The binder covers a patch of strands and adjoining loops on a peptidase C51 domain-containing protein from Chromatiaceae. The patch offers nonpolar and aromatic side chains, with a few charged ones alongside.

Target sequence: MGLKWQCVEFARRWLVERRGLDFASVATAADIWDEVQVYRDLEDGREWLVTSHPNGSPLPPKPGDLFVYGRGYRGTGHVAVVVEVAKDRGWLAIAEQNFDNRPWPGTYARRLPLVRHTGVSGVGWWVLDAYLIGWKRAVDPGLAE

Starting design, an 81-residue minibinder: MSFEEKRRRVEAALAYFRAVLAAGRVSSEIREAIERLIARLEENLAGAERATSPRRRAMFERKIDRLLELAIVLRDHVRRQ

The binder's second helix lies across target Arg111, Pro113, Leu128, Ala130 and Tyr131. Its third helix covers target Val115, His117 and Trp126 and shares Leu128 and Tyr131. Every structure and outcome here is a computed prediction, with no laboratory measurement behind it. Each variant is made from, and compared with, the best design so far, called the parent.

## Arg25Lys and Arg80Ser

Binder Arg25 sits in a loop with no lasting target contact, while Arg80, on the third helix, grazes target Arg116. Together, Arg25Lys and Arg80Ser are likely an improvement, and this variant becomes the parent. Neither new residue holds on to the target, so the contacts do not explain the gain, and neither swap can be credited alone.

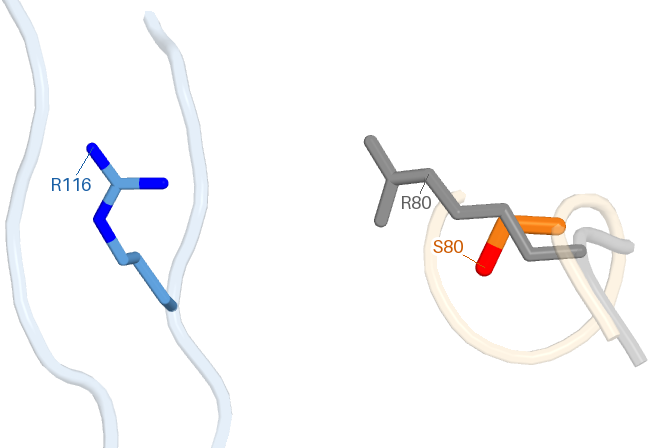
Arg80Ser beside target Arg116, with the old side chain in gray, the new one in orange and the target in blue. Dashes in these pictures mark polar contacts in a single prediction; some don't hold up in repeat predictions, and the text doesn't count them.

## Arg40Gln

Binder Arg40, on the second helix, rests against target Ala130 and Tyr131. With Arg40Gln, binding would probably be severely compromised. Glutamine keeps Tyr131 but loses Ala130, and binder Asn44 and Leu67 both let go of Tyr131, although binder His77 gains target Leu128. The shorter, neutral side chain seems unable to support the contacts around this target loop.

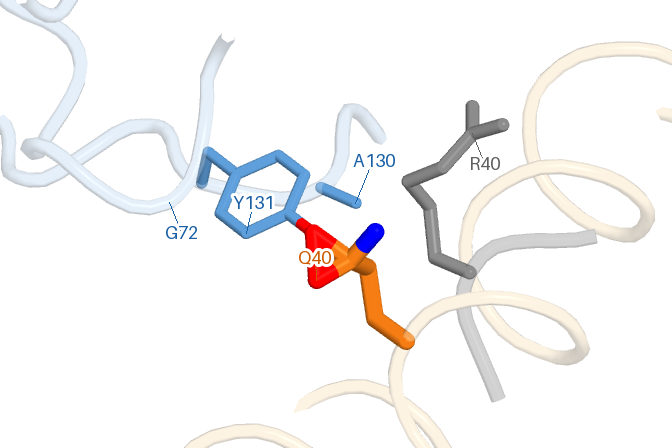
Arg40Gln with target Gly72, Ala130 and Tyr131.

## Arg36Asn and Val73Ser

On the second helix, binder Arg36 forms a salt bridge with target Asp129 and lies near the like-charged Arg110. On the third, Val73 nestles among target His117, Trp126 and Leu128. Consider Arg36Asn with Val73Ser: predicted affinity falls far below the parent's. The binder can no longer be placed reliably. Losing a charge pair or a nonpolar contact could each be costly, and this variant cannot separate them.

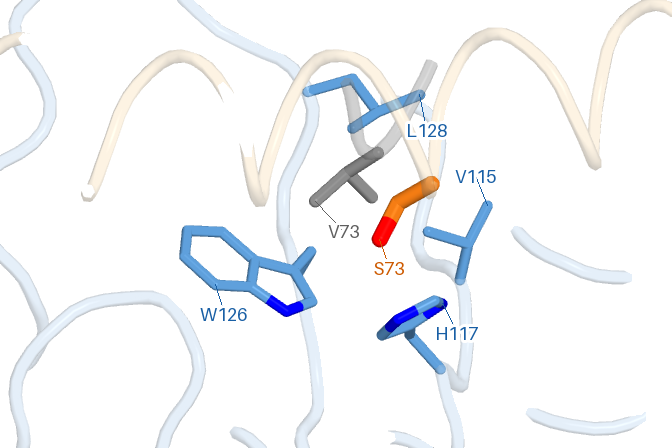
Val73Ser among target Val115, His117, Trp126 and Leu128.

## Asp76His and His77Met

Late in the third helix, binder Asp76 leans on target His117 and hydrogen-bonds to it, while His77 meets target Val115. Asp76His with His77Met is predicted to make a much worse binder. No dependable arrangement of the complex emerges. Removing aspartate's hydrogen bond is a plausible cause, but either swap could be responsible.

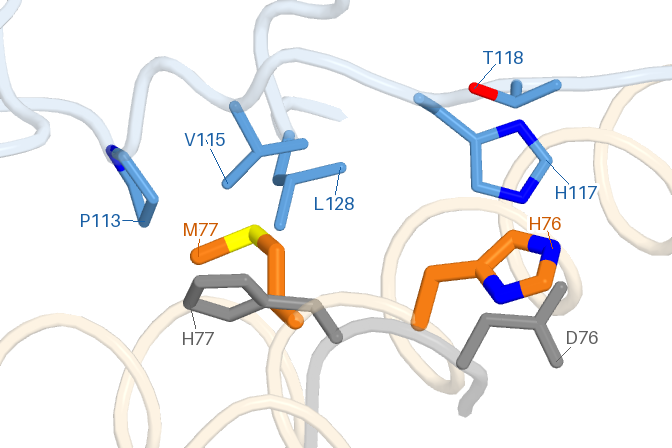
Asp76His and His77Met laid onto the parent's pose, near target Val115, His117 and Leu128.

## Ala39His

Binder Ala39, on the second helix, makes no consistent contact with the target. The computed verdict on Ala39His is that it destabilizes binding. Histidine finds no target partner either, but binder Glu43 loses its hydrogen bond to target Tyr131. The larger ring may disturb this neighbor, one helical turn away.

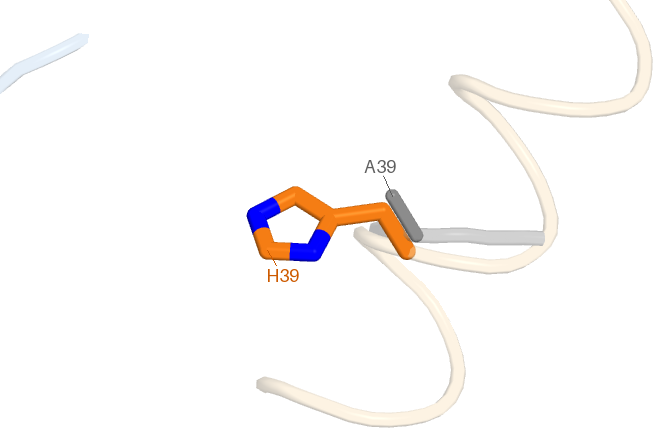
Ala39His, with no target residue near enough to draw.

## Val73Tyr

Binder Val73 fits against target His117, Trp126 and Leu128. Carrying Val73Tyr, the binder is expected to interact far more weakly than the parent does. Its position on the target becomes uncertain. Tyrosine is probably too bulky for a space that accommodates a compact, branched side chain.

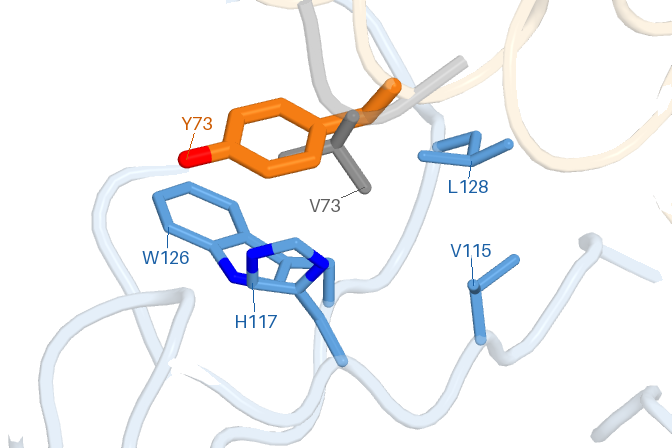
Val73Tyr with target Val115, His117, Trp126 and Leu128.

## Arg40Met

Binder Arg40 lies along target Ala130 and Tyr131, and methionine offers a long, flexible chain without the charge. Arg40Met is likely a major setback. Methionine keeps both contacts and binder Leu70 gains Ala130, yet binder Glu43 loses its hydrogen bond to Tyr131. Taken with the glutamine result, this suggests that arginine's charged tip contributes something beyond packing.

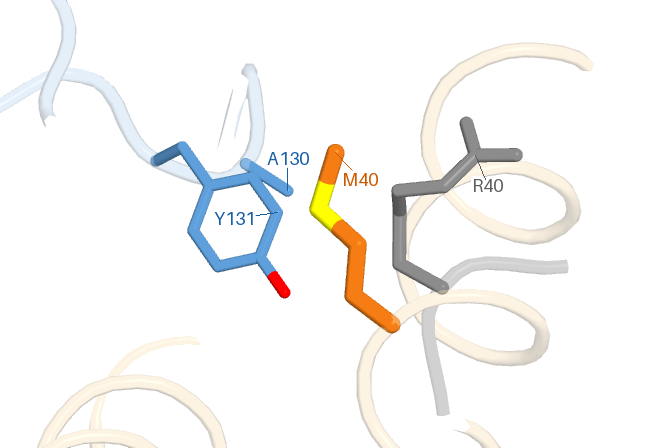
Arg40Met beside target Ala130 and Tyr131.

## Ala33Gly

In the parent, binder Ala33 on the second helix sits against target Pro113. If Ala33Gly were made, binding would probably suffer greatly. Glycine only skims target Leu128, while binder Leu67 loses target Tyr131 and binder Val73 loses Leu128. Glycine both removes a methyl group and tends to loosen helices, which may explain why the effects spread.

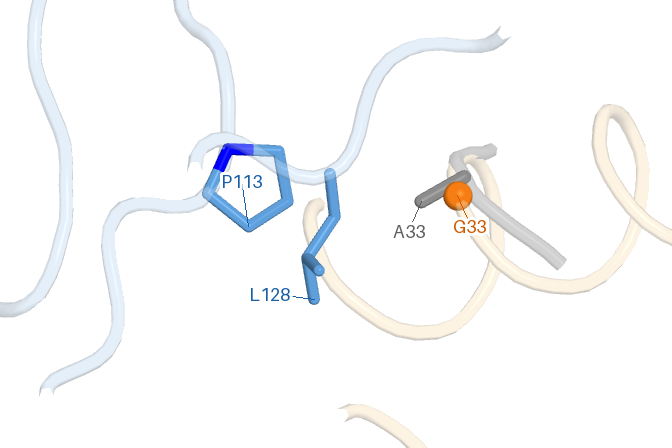
Ala33Gly with target Pro113 and Leu128.

## Lys63Asn

Binder Lys63, on the third helix, presses against target Gly72. With Lys63Asn, modelled affinity rises relative to the parent, and the swap is carried forward. Asparagine lightly brushes target Gly72 and Tyr131, and binder Glu29 gains a salt bridge to target Arg111. A shorter, neutral residue may sit more comfortably by these loops, though such light contacts leave the cause uncertain.

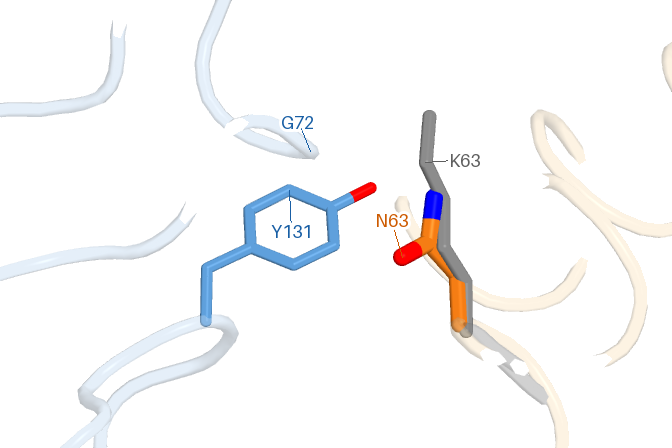
Lys63Asn near target Gly72 and Tyr131.

## Arg40Met and Leu67Glu

Binder Arg40 and Leu67 approach target Ala130 and Tyr131 from the second and third helices, respectively. Arg40Met with Leu67Glu makes for a far worse binder in the prediction. Methionine retains both contacts, but glutamate keeps neither. Binder Asn44 loses its hydrogen bond and Glu29 its salt bridge, although His77 picks up target Leu128. A charge probably suits leucine's place poorly, but Arg40Met alone is already very costly in the previous parent, so glutamate's share is unknown.

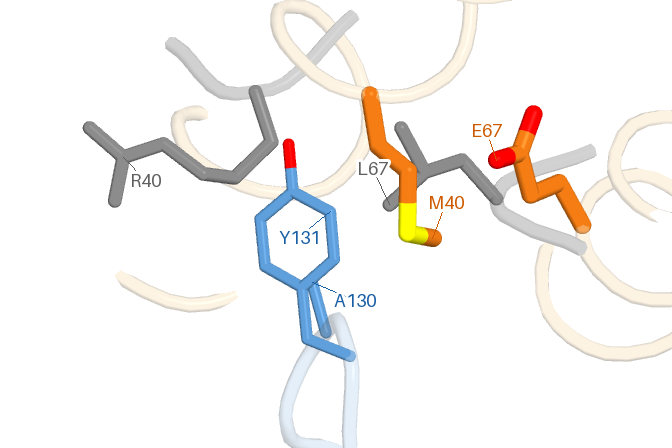
Arg40Met and Leu67Glu beside target Ala130 and Tyr131.

## Leu67Val and Leu70Trp

Binder Leu67 contacts target Ala130 and Tyr131, and Leu70, one turn along, contacts target Leu128. The pair Leu67Val and Leu70Trp is computed to be strongly destabilizing for binding. There is no trustworthy placement from which to read new contacts. Valine may fall short of the target, tryptophan may crowd it, or both.

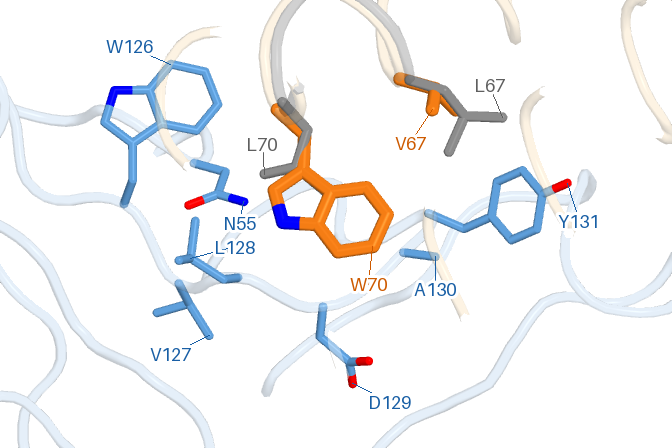
Leu67Val and Leu70Trp near target Trp126, Leu128, Ala130 and Tyr131.

## Arg79Glu

Binder Arg79, near the end of the third helix, has no regular partner on the target. Carrying Arg79Glu, the binder roughly matches the parent in predicted binding, and the parent is kept. Glutamate also stays free of the target, which probably explains why reversing the charge is tolerated. Binder Glu29 loses its salt bridge to target Arg111, suggesting that this bridge matters little.

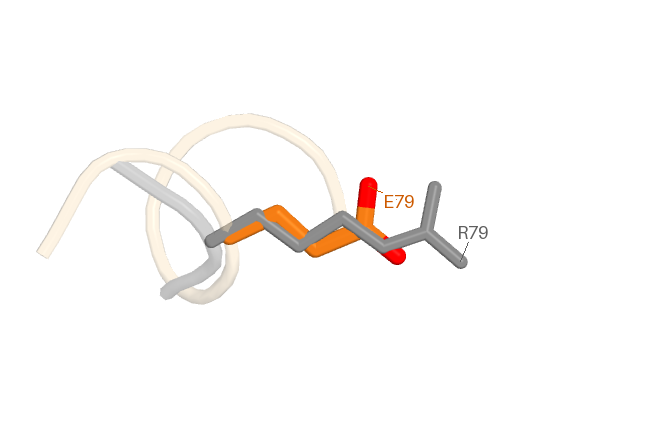
Arg79Glu, with no target residue close enough to show.

## Arg40Met alongside Asn63

The parent now contains Asn63, and its Arg40 still meets target Ala130 and Tyr131. Here Arg40Met is likely a large setback again. Both contacts survive, and only binder Glu29's salt bridge disappears. Since Arg79Glu loses that bridge harmlessly, the contacts do not account for the drop, but the preference for arginine holds in both parents.

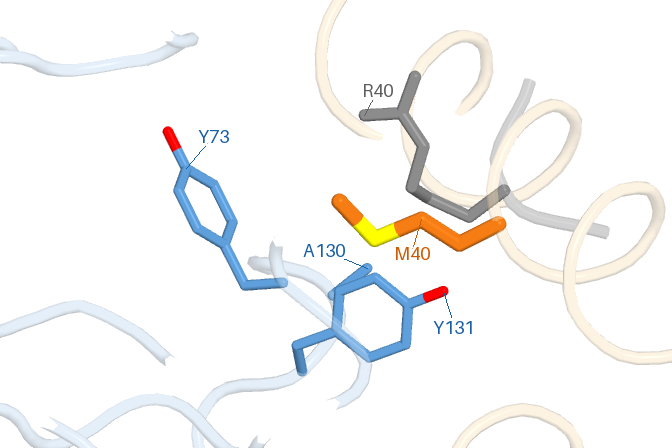
Arg40Met with target Tyr73, Ala130 and Tyr131.

## Glu69Asp

Binder Glu69, on the third helix, lies against target Trp126. Glu69Asp would probably compromise binding. Aspartate keeps the charge but is one methylene shorter and scarcely reaches the tryptophan. Length therefore appears to matter here: even a charged residue can use its carbon stem to contact an aromatic ring.

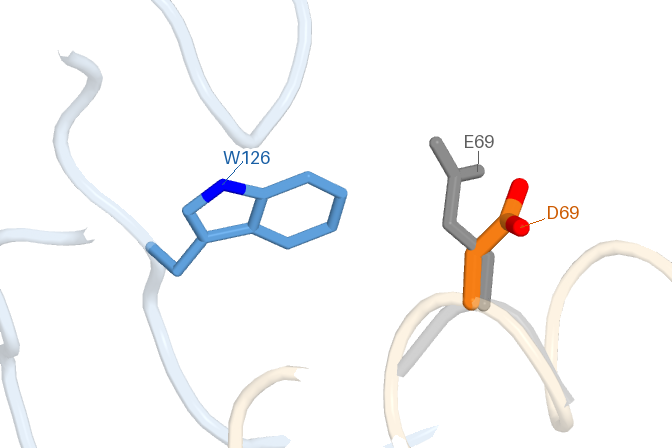
Glu69Asp beside target Trp126.

## Val73Leu

Binder Val73 touches target His117, Trp126 and Leu128. Consider Val73Leu, which adds one carbon: predicted affinity is lowered. Leucine keeps Trp126 and Leu128 but loses His117. Binder Leu70 and His77 gain contacts, while on the second helix Ile30 loses target Pro113, Arg40 loses target Ala130 and Glu29 loses its salt bridge. The extra bulk may shift the binder, a milder version of the crowding inferred for tyrosine.

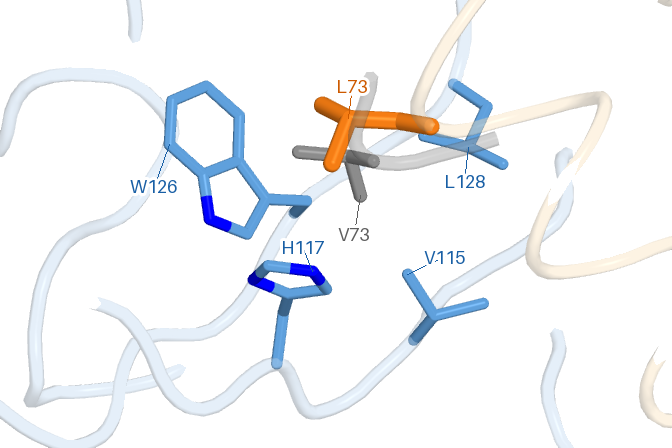
Val73Leu among target Val115, His117, Trp126 and Leu128.

## Leu74Thr

Binder Leu74, on the third helix, makes only glancing contact with target Leu128 in the parent. Carrying Leu74Thr, the binder is predicted to interact more strongly, and the swap is kept. Threonine settles against Leu128, as does binder Ala33, while binder Val73 gives that contact up. The smaller side chain may let Leu128 seat better between the two helices.

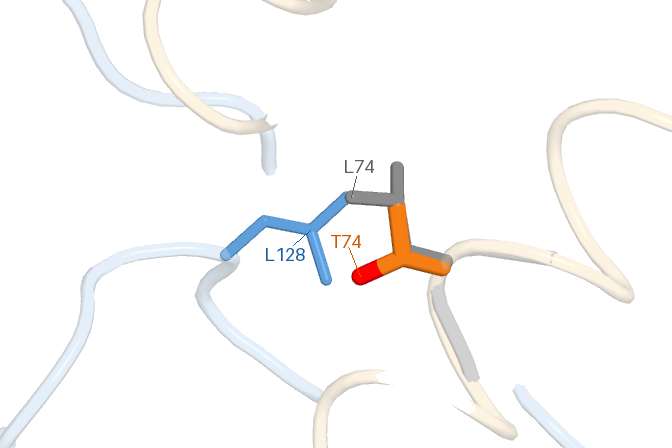
Leu74Thr beside target Leu128.

## The resulting design

The best design carries Arg25Lys, Lys63Asn, Leu74Thr and Arg80Ser. It is predicted to bind far better than the starting design, and its interface is modelled with confidence.

Final sequence: MSFEEKRRRVEAALAYFRAVLAAGKVSSEIREAIERLIARLEENLAGAERATSPRRRAMFERNIDRLLELAIVTRDHVRSQ

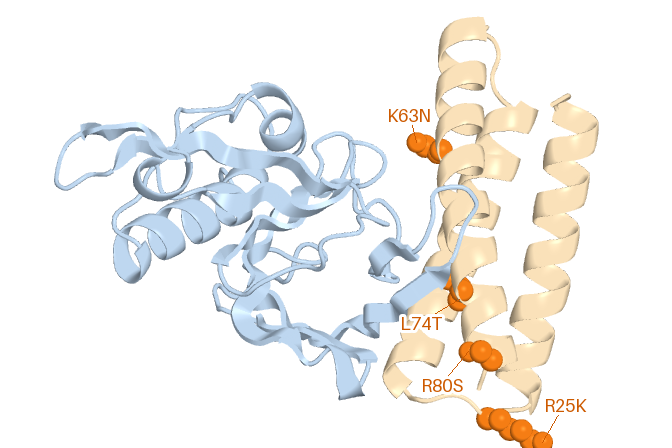
The final complex, with the target in pale blue, the binder in pale orange and the side chains that differ from the start as orange spheres.

## What this target wants

The predictions favor a close fit of modest side chains over target Pro113, His117, Trp126 and Leu128. On the binder, that means alanine rather than glycine at 33, valine rather than leucine or tyrosine at 73, and threonine rather than leucine at 74. Position 69 does better with glutamate's reach toward Trp126.

At target Ala130 and Tyr131, they strongly favor binder Arg40, accompanied by hydrogen bonds from Glu43 and Asn44, and they prefer asparagine to lysine at nearby position 63. Binder Leu67 and Leu70 supply nonpolar contact, Arg36 and Asp76 supply polar partners for target Asp129 and His117, and binder His77 covers target Val115. These last five look worth keeping, though each is tested only in a paired swap.

The changes to avoid, by these predictions, are neutral replacements at binder position 40, extra bulk at 73, shortening at 33 or 69, and histidine at 39, which appears to weaken the interface without holding any contact of its own.